Researcher: The target is a Zn-ribbon domain-containing OB-fold protein: MFTRDAFVGWLQEKKLMGARCGKCGQVYLPPRPYCPSCRSSEMEWHELSGRGEVAAFTAVHVAPTFMEKQGFGRGKPYATAVVRLQEGPGISARLVGVDAARPEEIKVGTQVEVDFLEVEAEGGKQVDLAFRPAT

The starting antibody Fv, numbered sequentially along each chain, is: VH: EVQLVESGGGLVQPGGSLRLSCAASGFAFDFADDSWVRQAPGKGLEWVSLIYYIGGNTYYADSVKGRFTISRDNSKNTLYLQMNSLRAEDTAVYYCARDLWWIVFEYSIVWGQGTLVTVSS VL: DIQMTQSPSSLSASVGDRVTITCQASQDIDDYLNWYQQKPGKAPKLLIYDASHLKTGVPSRFSGSGSGTDFTFTISSLQPEDIATYYCQQDYTVYLTFGQGTKVEIK

Predicted starting complex, target first:
Amino acid sequence: MFTRDAFVGWLQEKKLMGARCGKCGQVYLPPRPYCPSCRSSEMEWHELSGRGEVAAFTAVHVAPTFMEKQGFGRGKPYATAVVRLQEGPGISARLVGVDAARPEEIKVGTQVEVDFLEVEAEGGKQVDLAFRPAT
Amino acid sequence: EVQLVESGGGLVQPGGSLRLSCAASGFAFDFADDSWVRQAPGKGLEWVSLIYYIGGNTYYADSVKGRFTISRDNSKNTLYLQMNSLRAEDTAVYYCARDLWWIVFEYSIVWGQGTLVTVSS
Amino acid sequence: DIQMTQSPSSLSASVGDRVTITCQASQDIDDYLNWYQQKPGKAPKLLIYDASHLKTGVPSRFSGSGSGTDFTFTISSLQPEDIATYYCQQDYTVYLTFGQGTKVEIK
């Protein structure tokens, strides 16, 4: 099943998974049960490299409740980015390893790699998707 | 924050043409799937067209196929609907919607405010 | 094309009542079903995605269940602000079809 729940489940195993068409090879995010390109239903889970580049970013100064519980808010901003993965799809996630208080120092085109963050949440610890500048 | 603003609606005669625009503000996105959805006065929502970000494939409801063309200019972050051979039954409020499934924990879709198209003699 | 059939097409209920709306797909769509609320003159608002996931900020009195072909949307205790038309919508395929809608009124 190529559901959002299944994708989040793979993240808990620290795997960034897309759906790959078994017929034409196109990789999709979000995961899809049908290939939009060739209409095949032969879709398979495909582990993405986790490498890409920053396509867009934002510094968030007014945090939602779950981010406030992690210590973010006024005076302690965090960054999010849209990442263009090397396989073609895009995805948004936190951008870590950057100074969100100085957004002018963050650059579109920055090479990044996936960083699976362990965070405290209701129901125990969970894994959140993030990206960091590649070394 | 992504916001969508439709424009280009108005009154047009049957057989005429009209081009709708949907300007997105916020992040410039190559990575959104975009749709047009319409609602005739007093009626339900009817999906009209979709364009995928991967591959640029386009899809149409049978009621508009061959008459409407969806397109997107990523450099202008603008979605278009070219409507030709308009009929009275095309009278509706037209919404654009952008699927921003990038937040891992939650589906995200943004709708515009709608633009009215009236096809009448 | 996947056809989505909603029932009922309209209903009236009292404040505090439990309201149930059903949606049937013409084929198996797994859990690729969304529920929208629309008030007059406004764009649709997503309440529930993937059949059962409540969108952040949506009151907990709203819920969804089902998979495959049969889906249920429930308001556990109807409030005056819930007067609206509700739509199911499948996104299993590229043809993003809506149900015909259910108008909910207070009697």

Modeller: All the structures and binding changes here come from prediction, with nothing measured at the bench.

Researcher: What do heavy-chain W102L and light-chain D30I do together?

Modeller: The candidate is expected to be a stronger binder and becomes the incumbent. In CDR-H3, Leu102 trades tryptophan's contact with target Ile91 for one with Gly90, keeping a backbone hydrogen bond to target Ser92. In CDR-L1, Asp30 only grazes target Met1, whereas Ile30 rests against target Pro33. That nonpolar pairing may help, but either mutation could be responsible.

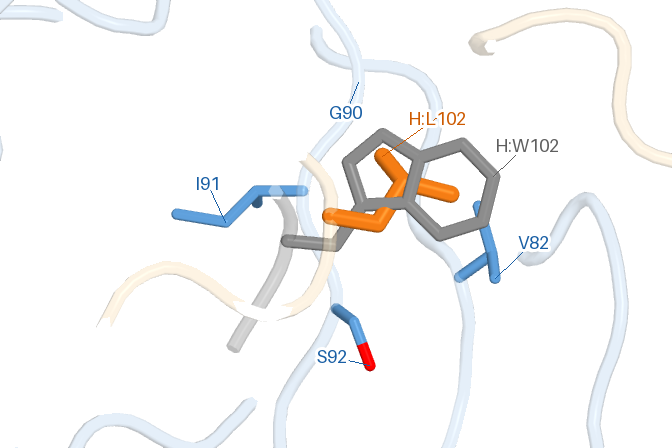
Heavy-chain W102L beside target Gly90, Ile91 and Ser92, with the old side chain gray, the new one orange and target residues blue. Throughout, dashed lines are the polar contacts of just the one model drawn; a bond that most other predictions lack is treated as absent in the text.

Researcher: What about heavy-chain Y107D with light-chain H53N?

Modeller: This is a much poorer predicted binder. Tyr107 in CDR-H3 lies against target Arg4, and His53 in CDR-L2 hydrogen-bonds to target Asp5. Both replacements hardly reach those partners, and Asp107 forms no salt bridge despite its complementary charge. Loosening the hold on this target helix may explain the loss.

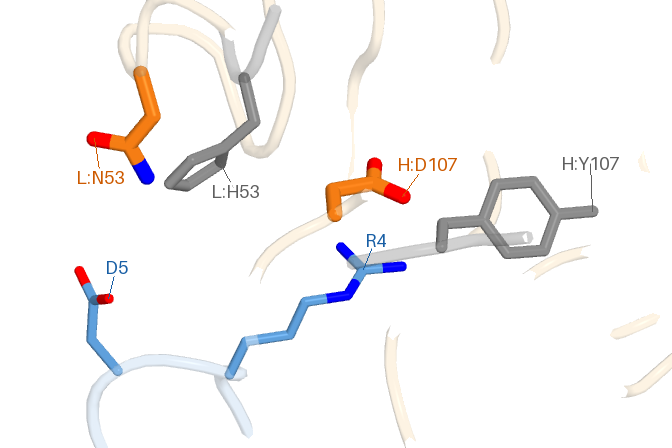
Heavy-chain Y107D and light-chain H53N near target Arg4 and Asp5.

Researcher: And heavy-chain F29N, in CDR-H1?

Modeller: It is predicted to be tolerated, without displacing the incumbent. Phe29 touches target Val82, while asparagine finds no lasting partner, so that hydrophobic contact appears dispensable.

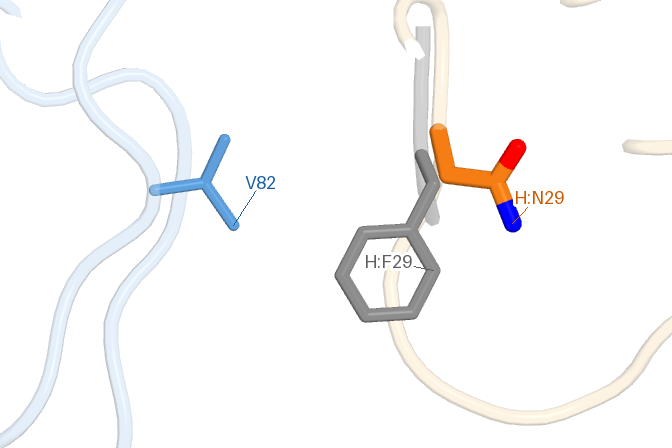
Heavy-chain F29N near target Val82.

Researcher: How does heavy-chain Y59L fare?

Modeller: Predicted binding is essentially unchanged, so Tyr59 stays. Leucine cannot make this CDR-H2 tyrosine's hydrogen bond to the backbone of target Pro36, and only brushes target Arg39. New contacts nearby, including heavy-chain Asn57 against target Ser37, may compensate.

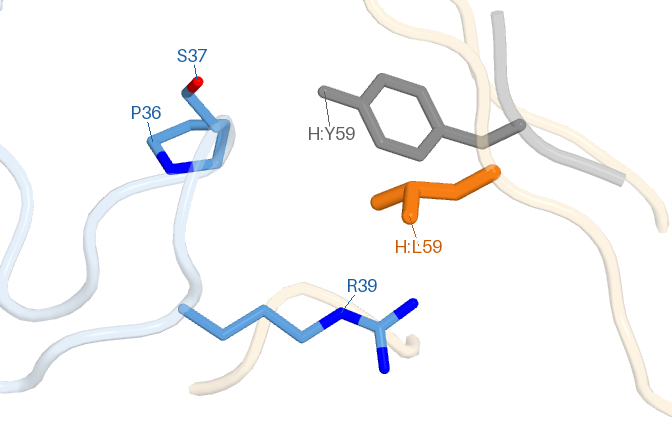
Heavy-chain Y59L with target Pro36, Ser37 and Arg39.

Researcher: What happens with heavy-chain Y52N, in the same loop?

Modeller: Expect a far weaker binder. The tyrosine ring sits against target Tyr28 and Arg32, whereas the small, polar asparagine holds neither. The antibody settles differently, and heavy-chain Asp30 loses its salt bridge to target Arg84. Bulk at 52 probably helps seat the loop.

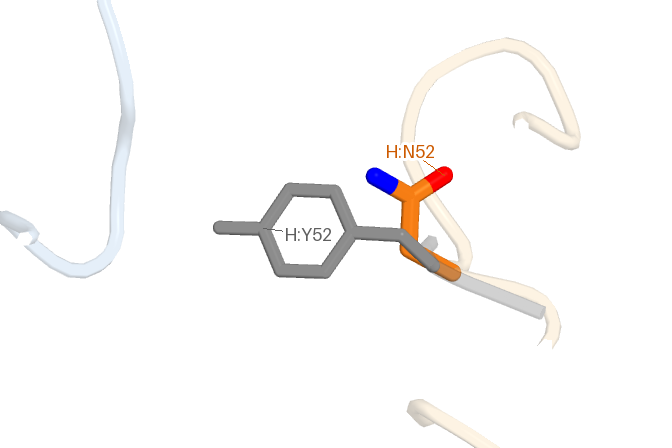
Heavy-chain Y52N, with the old binder overlaid on the new pose and no target residue close enough to draw.

Researcher: Suppose heavy-chain F31E is combined with heavy-chain Y107D?

Modeller: The pair is predicted to be severely damaging. Phe31 in CDR-H1 covers target Val82, Arg84, Pro89 and Gly90. Glu31 gives these up for a hydrogen bond from its backbone to target Ser92, Asp107 loses target Arg4, and the antibody repositions. A charge probably suits that largely nonpolar patch badly, but Y107D appears in both this and an earlier large loss, so F31E cannot be singled out.

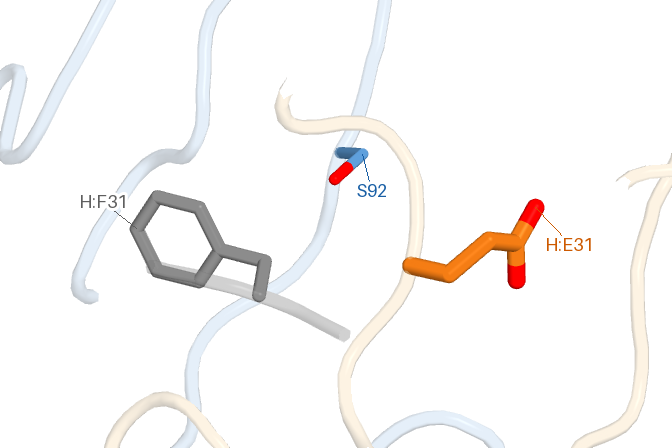
Heavy-chain F31E near target Ser92, with the old binder overlaid on the new pose.

Researcher: What of heavy-chain I103N, in CDR-H3?

Modeller: It gives a better predicted binder and is carried forward as the incumbent. Neither side chain engages the target consistently, so direct contacts don't explain this. The backbone of heavy-chain Trp101 gains a hydrogen bond to target Ser92, suggesting an indirect effect on loop shape.

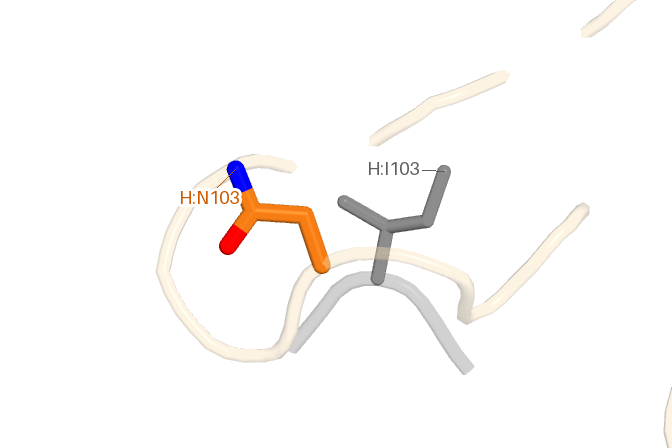
Heavy-chain I103N, with no target residue near enough to draw.

Researcher: And light-chain H53R?

Modeller: That candidate is expected to be a weaker binder, even though arginine replaces histidine's hydrogen bond to target Asp5 with a salt bridge. Meanwhile, heavy-chain Tyr52 loses contact with target Arg32, and heavy-chain Tyr53 with target Pro89. Accommodating the longer side chain may cost more than the charge pair returns.

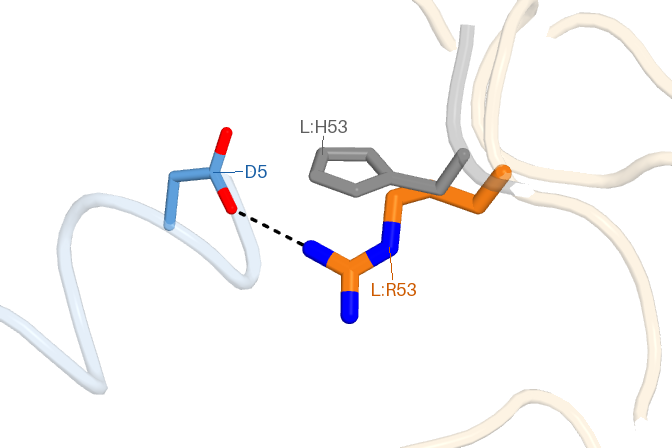
Light-chain H53R beside target Asp5.

Researcher: How about heavy-chain L102W with light-chain Y92H?

Modeller: Together they are predicted to be damaging. Leu102 has only a glancing contact with target Ser92, and the restored tryptophan merely skims Ser92 and Ile91, while heavy-chain Trp101 loses its hold on both. In CDR-L3, histidine lacks Tyr92's close fit against target Pro33. Crowding at 102 or reduced proline contact could each contribute.

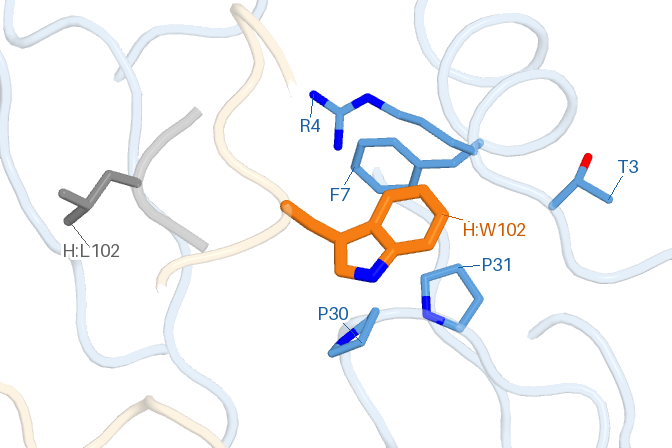
Heavy-chain L102W with target Thr3, Arg4, Phe7, Pro30 and Pro31, the old binder overlaid on the new pose.

Researcher: What does heavy-chain Y53F do?

Modeller: It makes a far poorer predicted binder. Tyr53 in CDR-H2 hydrogen-bonds to the backbone of target Leu29 and Gly90 and leans on Pro89. Phenylalanine, lacking only the hydroxyl, scarcely meets Gly90. The antibody moves, and heavy-chain Phe31 loses much of its patch, so that hydroxyl seems to anchor the region.

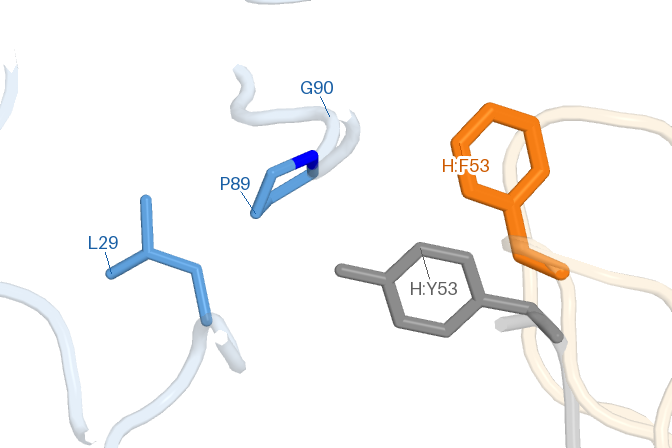
Heavy-chain Y53F among target Leu29, Pro89 and Gly90.

Researcher: And heavy-chain Y52F with heavy-chain Y107S?

Modeller: These are predicted to be tolerated, with no gain over the incumbent. Phe52 gives up tyrosine's hydrogen bond and contact with target Arg32 but still meets Tyr28 and Pro36, suggesting that this hydroxyl is optional. Ser107 hardly touches target Arg4, so losing the ring alone is unlikely to explain the Y107D candidates.

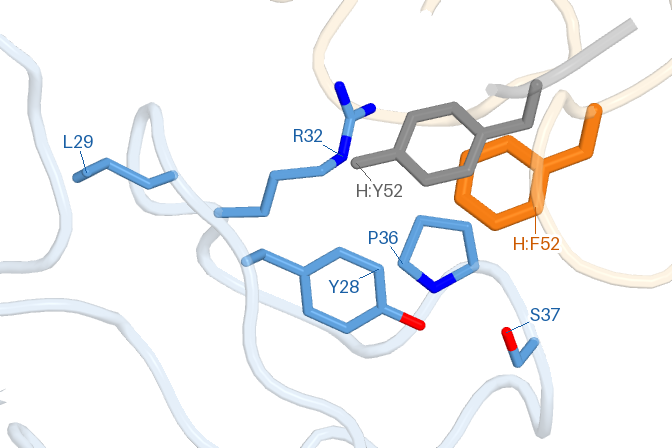
Heavy-chain Y52F with target Tyr28, Arg32 and Pro36.

Researcher: What if heavy-chain Y52F is paired with light-chain V94P?

Modeller: This candidate is expected to be a stronger binder, and it takes over as the incumbent. Phe52 lies against target Arg32 and Pro36, without the hydrogen bond or the Tyr28 contact. In CDR-L3, Pro94 gives up valine's contact with target Pro36, while heavy-chain Asn57 gains target Pro36 and Ser37, and heavy-chain Tyr59 meets target Arg39. Proline may stiffen its loop usefully, but its effect isn't isolated.

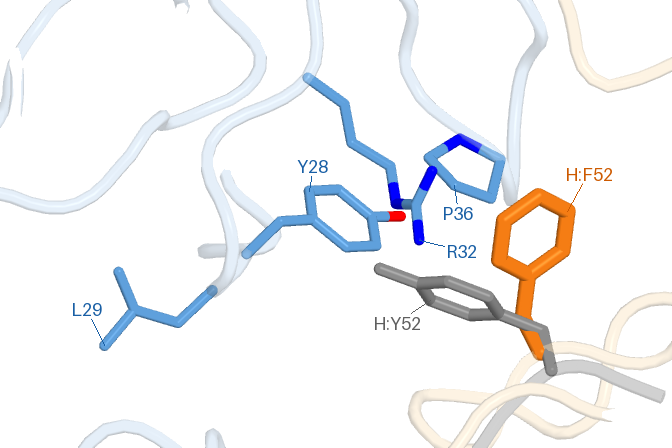
Heavy-chain Y52F alongside target Tyr28, Leu29, Arg32 and Pro36.

Researcher: How does heavy-chain I54G turn out?

Modeller: The mutation is predicted to be damaging. Ile54 in CDR-H2 nestles against target Gln26, Tyr28 and Pro89, and glycine has no side chain to fill that space. Heavy-chain Tyr53 also loses its bond to target Gly90, so isoleucine may brace its neighbour.

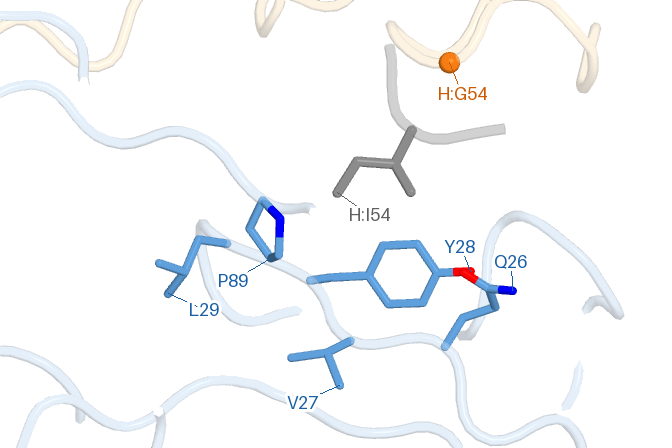
Heavy-chain I54G near target Gln26, Tyr28 and Pro89.

Researcher: What about heavy-chain F52M with light-chain Y32F?

Modeller: Binding is expected to be about the same, and the incumbent stays. Met52 keeps target Arg32 and Pro36 and adds Tyr28, so nonpolar bulk seems sufficient without a ring. In CDR-L1, Phe32 loses tyrosine's hydrogen bond to the backbone of target Phe2 but still rests against Thr3 and Pro33.

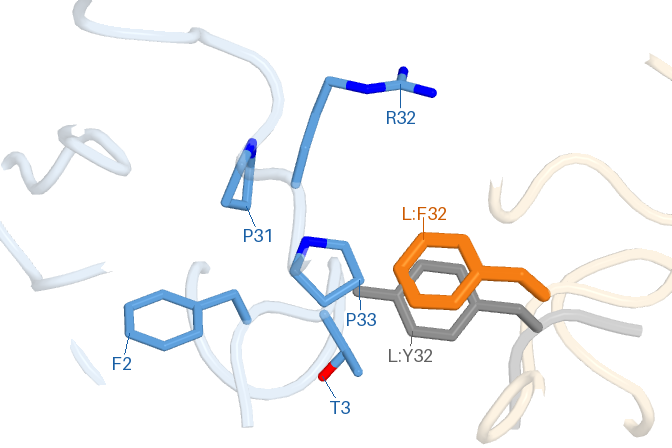
Light-chain Y32F with target Phe2, Thr3 and Pro33.

Researcher: And heavy-chain F27Q with light-chain T93N?

Modeller: The combination is predicted to be neutral and isn't kept. Phe27 in CDR-H1 contacts target Ala56, Phe57, Ala81 and Val82. Glutamine retains Ala56 and hydrogen-bonds to target Thr58 and the Phe57 backbone, apparently an even exchange. In CDR-L3, threonine and asparagine alike only graze target Tyr34.

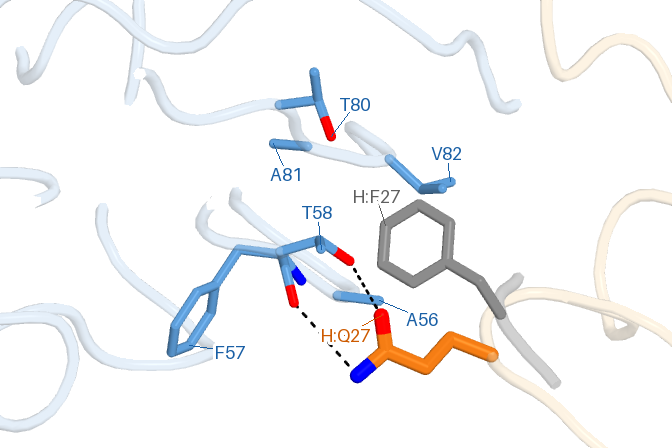
Heavy-chain F27Q beside target Ala56, Phe57, Thr58 and Val82.

Researcher: What comes of heavy-chain I54Y with light-chain Y49S?

Modeller: The result is a poorer predicted binder. Tyr54 meets target Gly88 instead of Gln26, Tyr28 and Pro89, and heavy-chain Tyr53 again loses its bond to target Gly90. The framework residue Tyr49 only brushes target Arg4, and serine loses even that. The resemblance to I54G suggests a poor fit at 54, though Y49S may contribute.

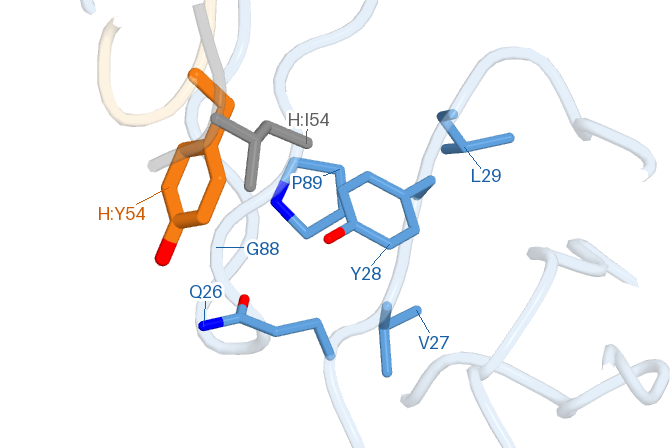
Heavy-chain I54Y near target Gln26, Tyr28, Gly88 and Pro89.

Researcher: Which design is best overall?

Modeller: The incumbent, with heavy-chain Y52F, W102L and I103N and light-chain D30I and V94P. It is expected to be a far stronger binder than the start, and its interface is modelled with confidence: VH: EVQLVESGGGLVQPGGSLRLSCAASGFAFDFADDSWVRQAPGKGLEWVSLIFYIGGNTYYADSVKGRFTISRDNSKNTLYLQMNSLRAEDTAVYYCARDLWLNVFEYSIVWGQGTLVTVSS VL: DIQMTQSPSSLSASVGDRVTITCQASQDIIDYLNWYQQKPGKAPKLLIYDASHLKTGVPSRFSGSGSGTDFTFTISSLQPEDIATYYCQQDYTPYLTFGQGTKVEIK

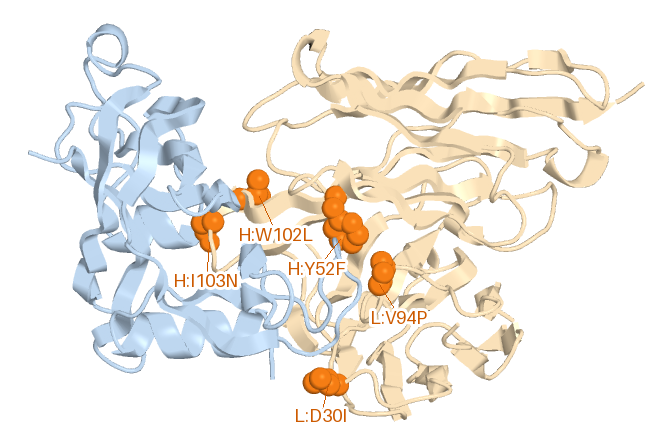
The final complex, with the target pale blue, the binder pale orange and side chains that differ from the start as orange spheres.

Researcher: So what does this target want from a binder?

Modeller: The predictions favor a well-fitted CDR-H2: a bulky, largely nonpolar side chain at heavy-chain 52 against target Arg32 and Pro36, tyrosine at 53 for the backbone of target Leu29 and Gly90, and isoleucine at 54 between target Tyr28 and Pro89. Heavy-chain Phe31 covers the patch around target Val82. Heavy-chain Trp101, Val104 and Phe105 add hydrophobic contact around target Phe7, Val8 and Ile91, though their importance is untested.

In the light chain, the favored design sets Tyr32 and Tyr92 against target Pro33, Asp50 against target Arg4 and His53 against target Asp5. Heavy-chain 27, 29 and 59 appear more forgiving.

In the heavy chain, the predictions argue against asparagine at 52, removing the hydroxyl at 53 and glycine at 54. With less certainty, they disfavor tyrosine at 54 and acidic residues at 31 or 107. Arginine at light-chain 53 is also disfavored, so a new salt bridge need not improve predicted binding.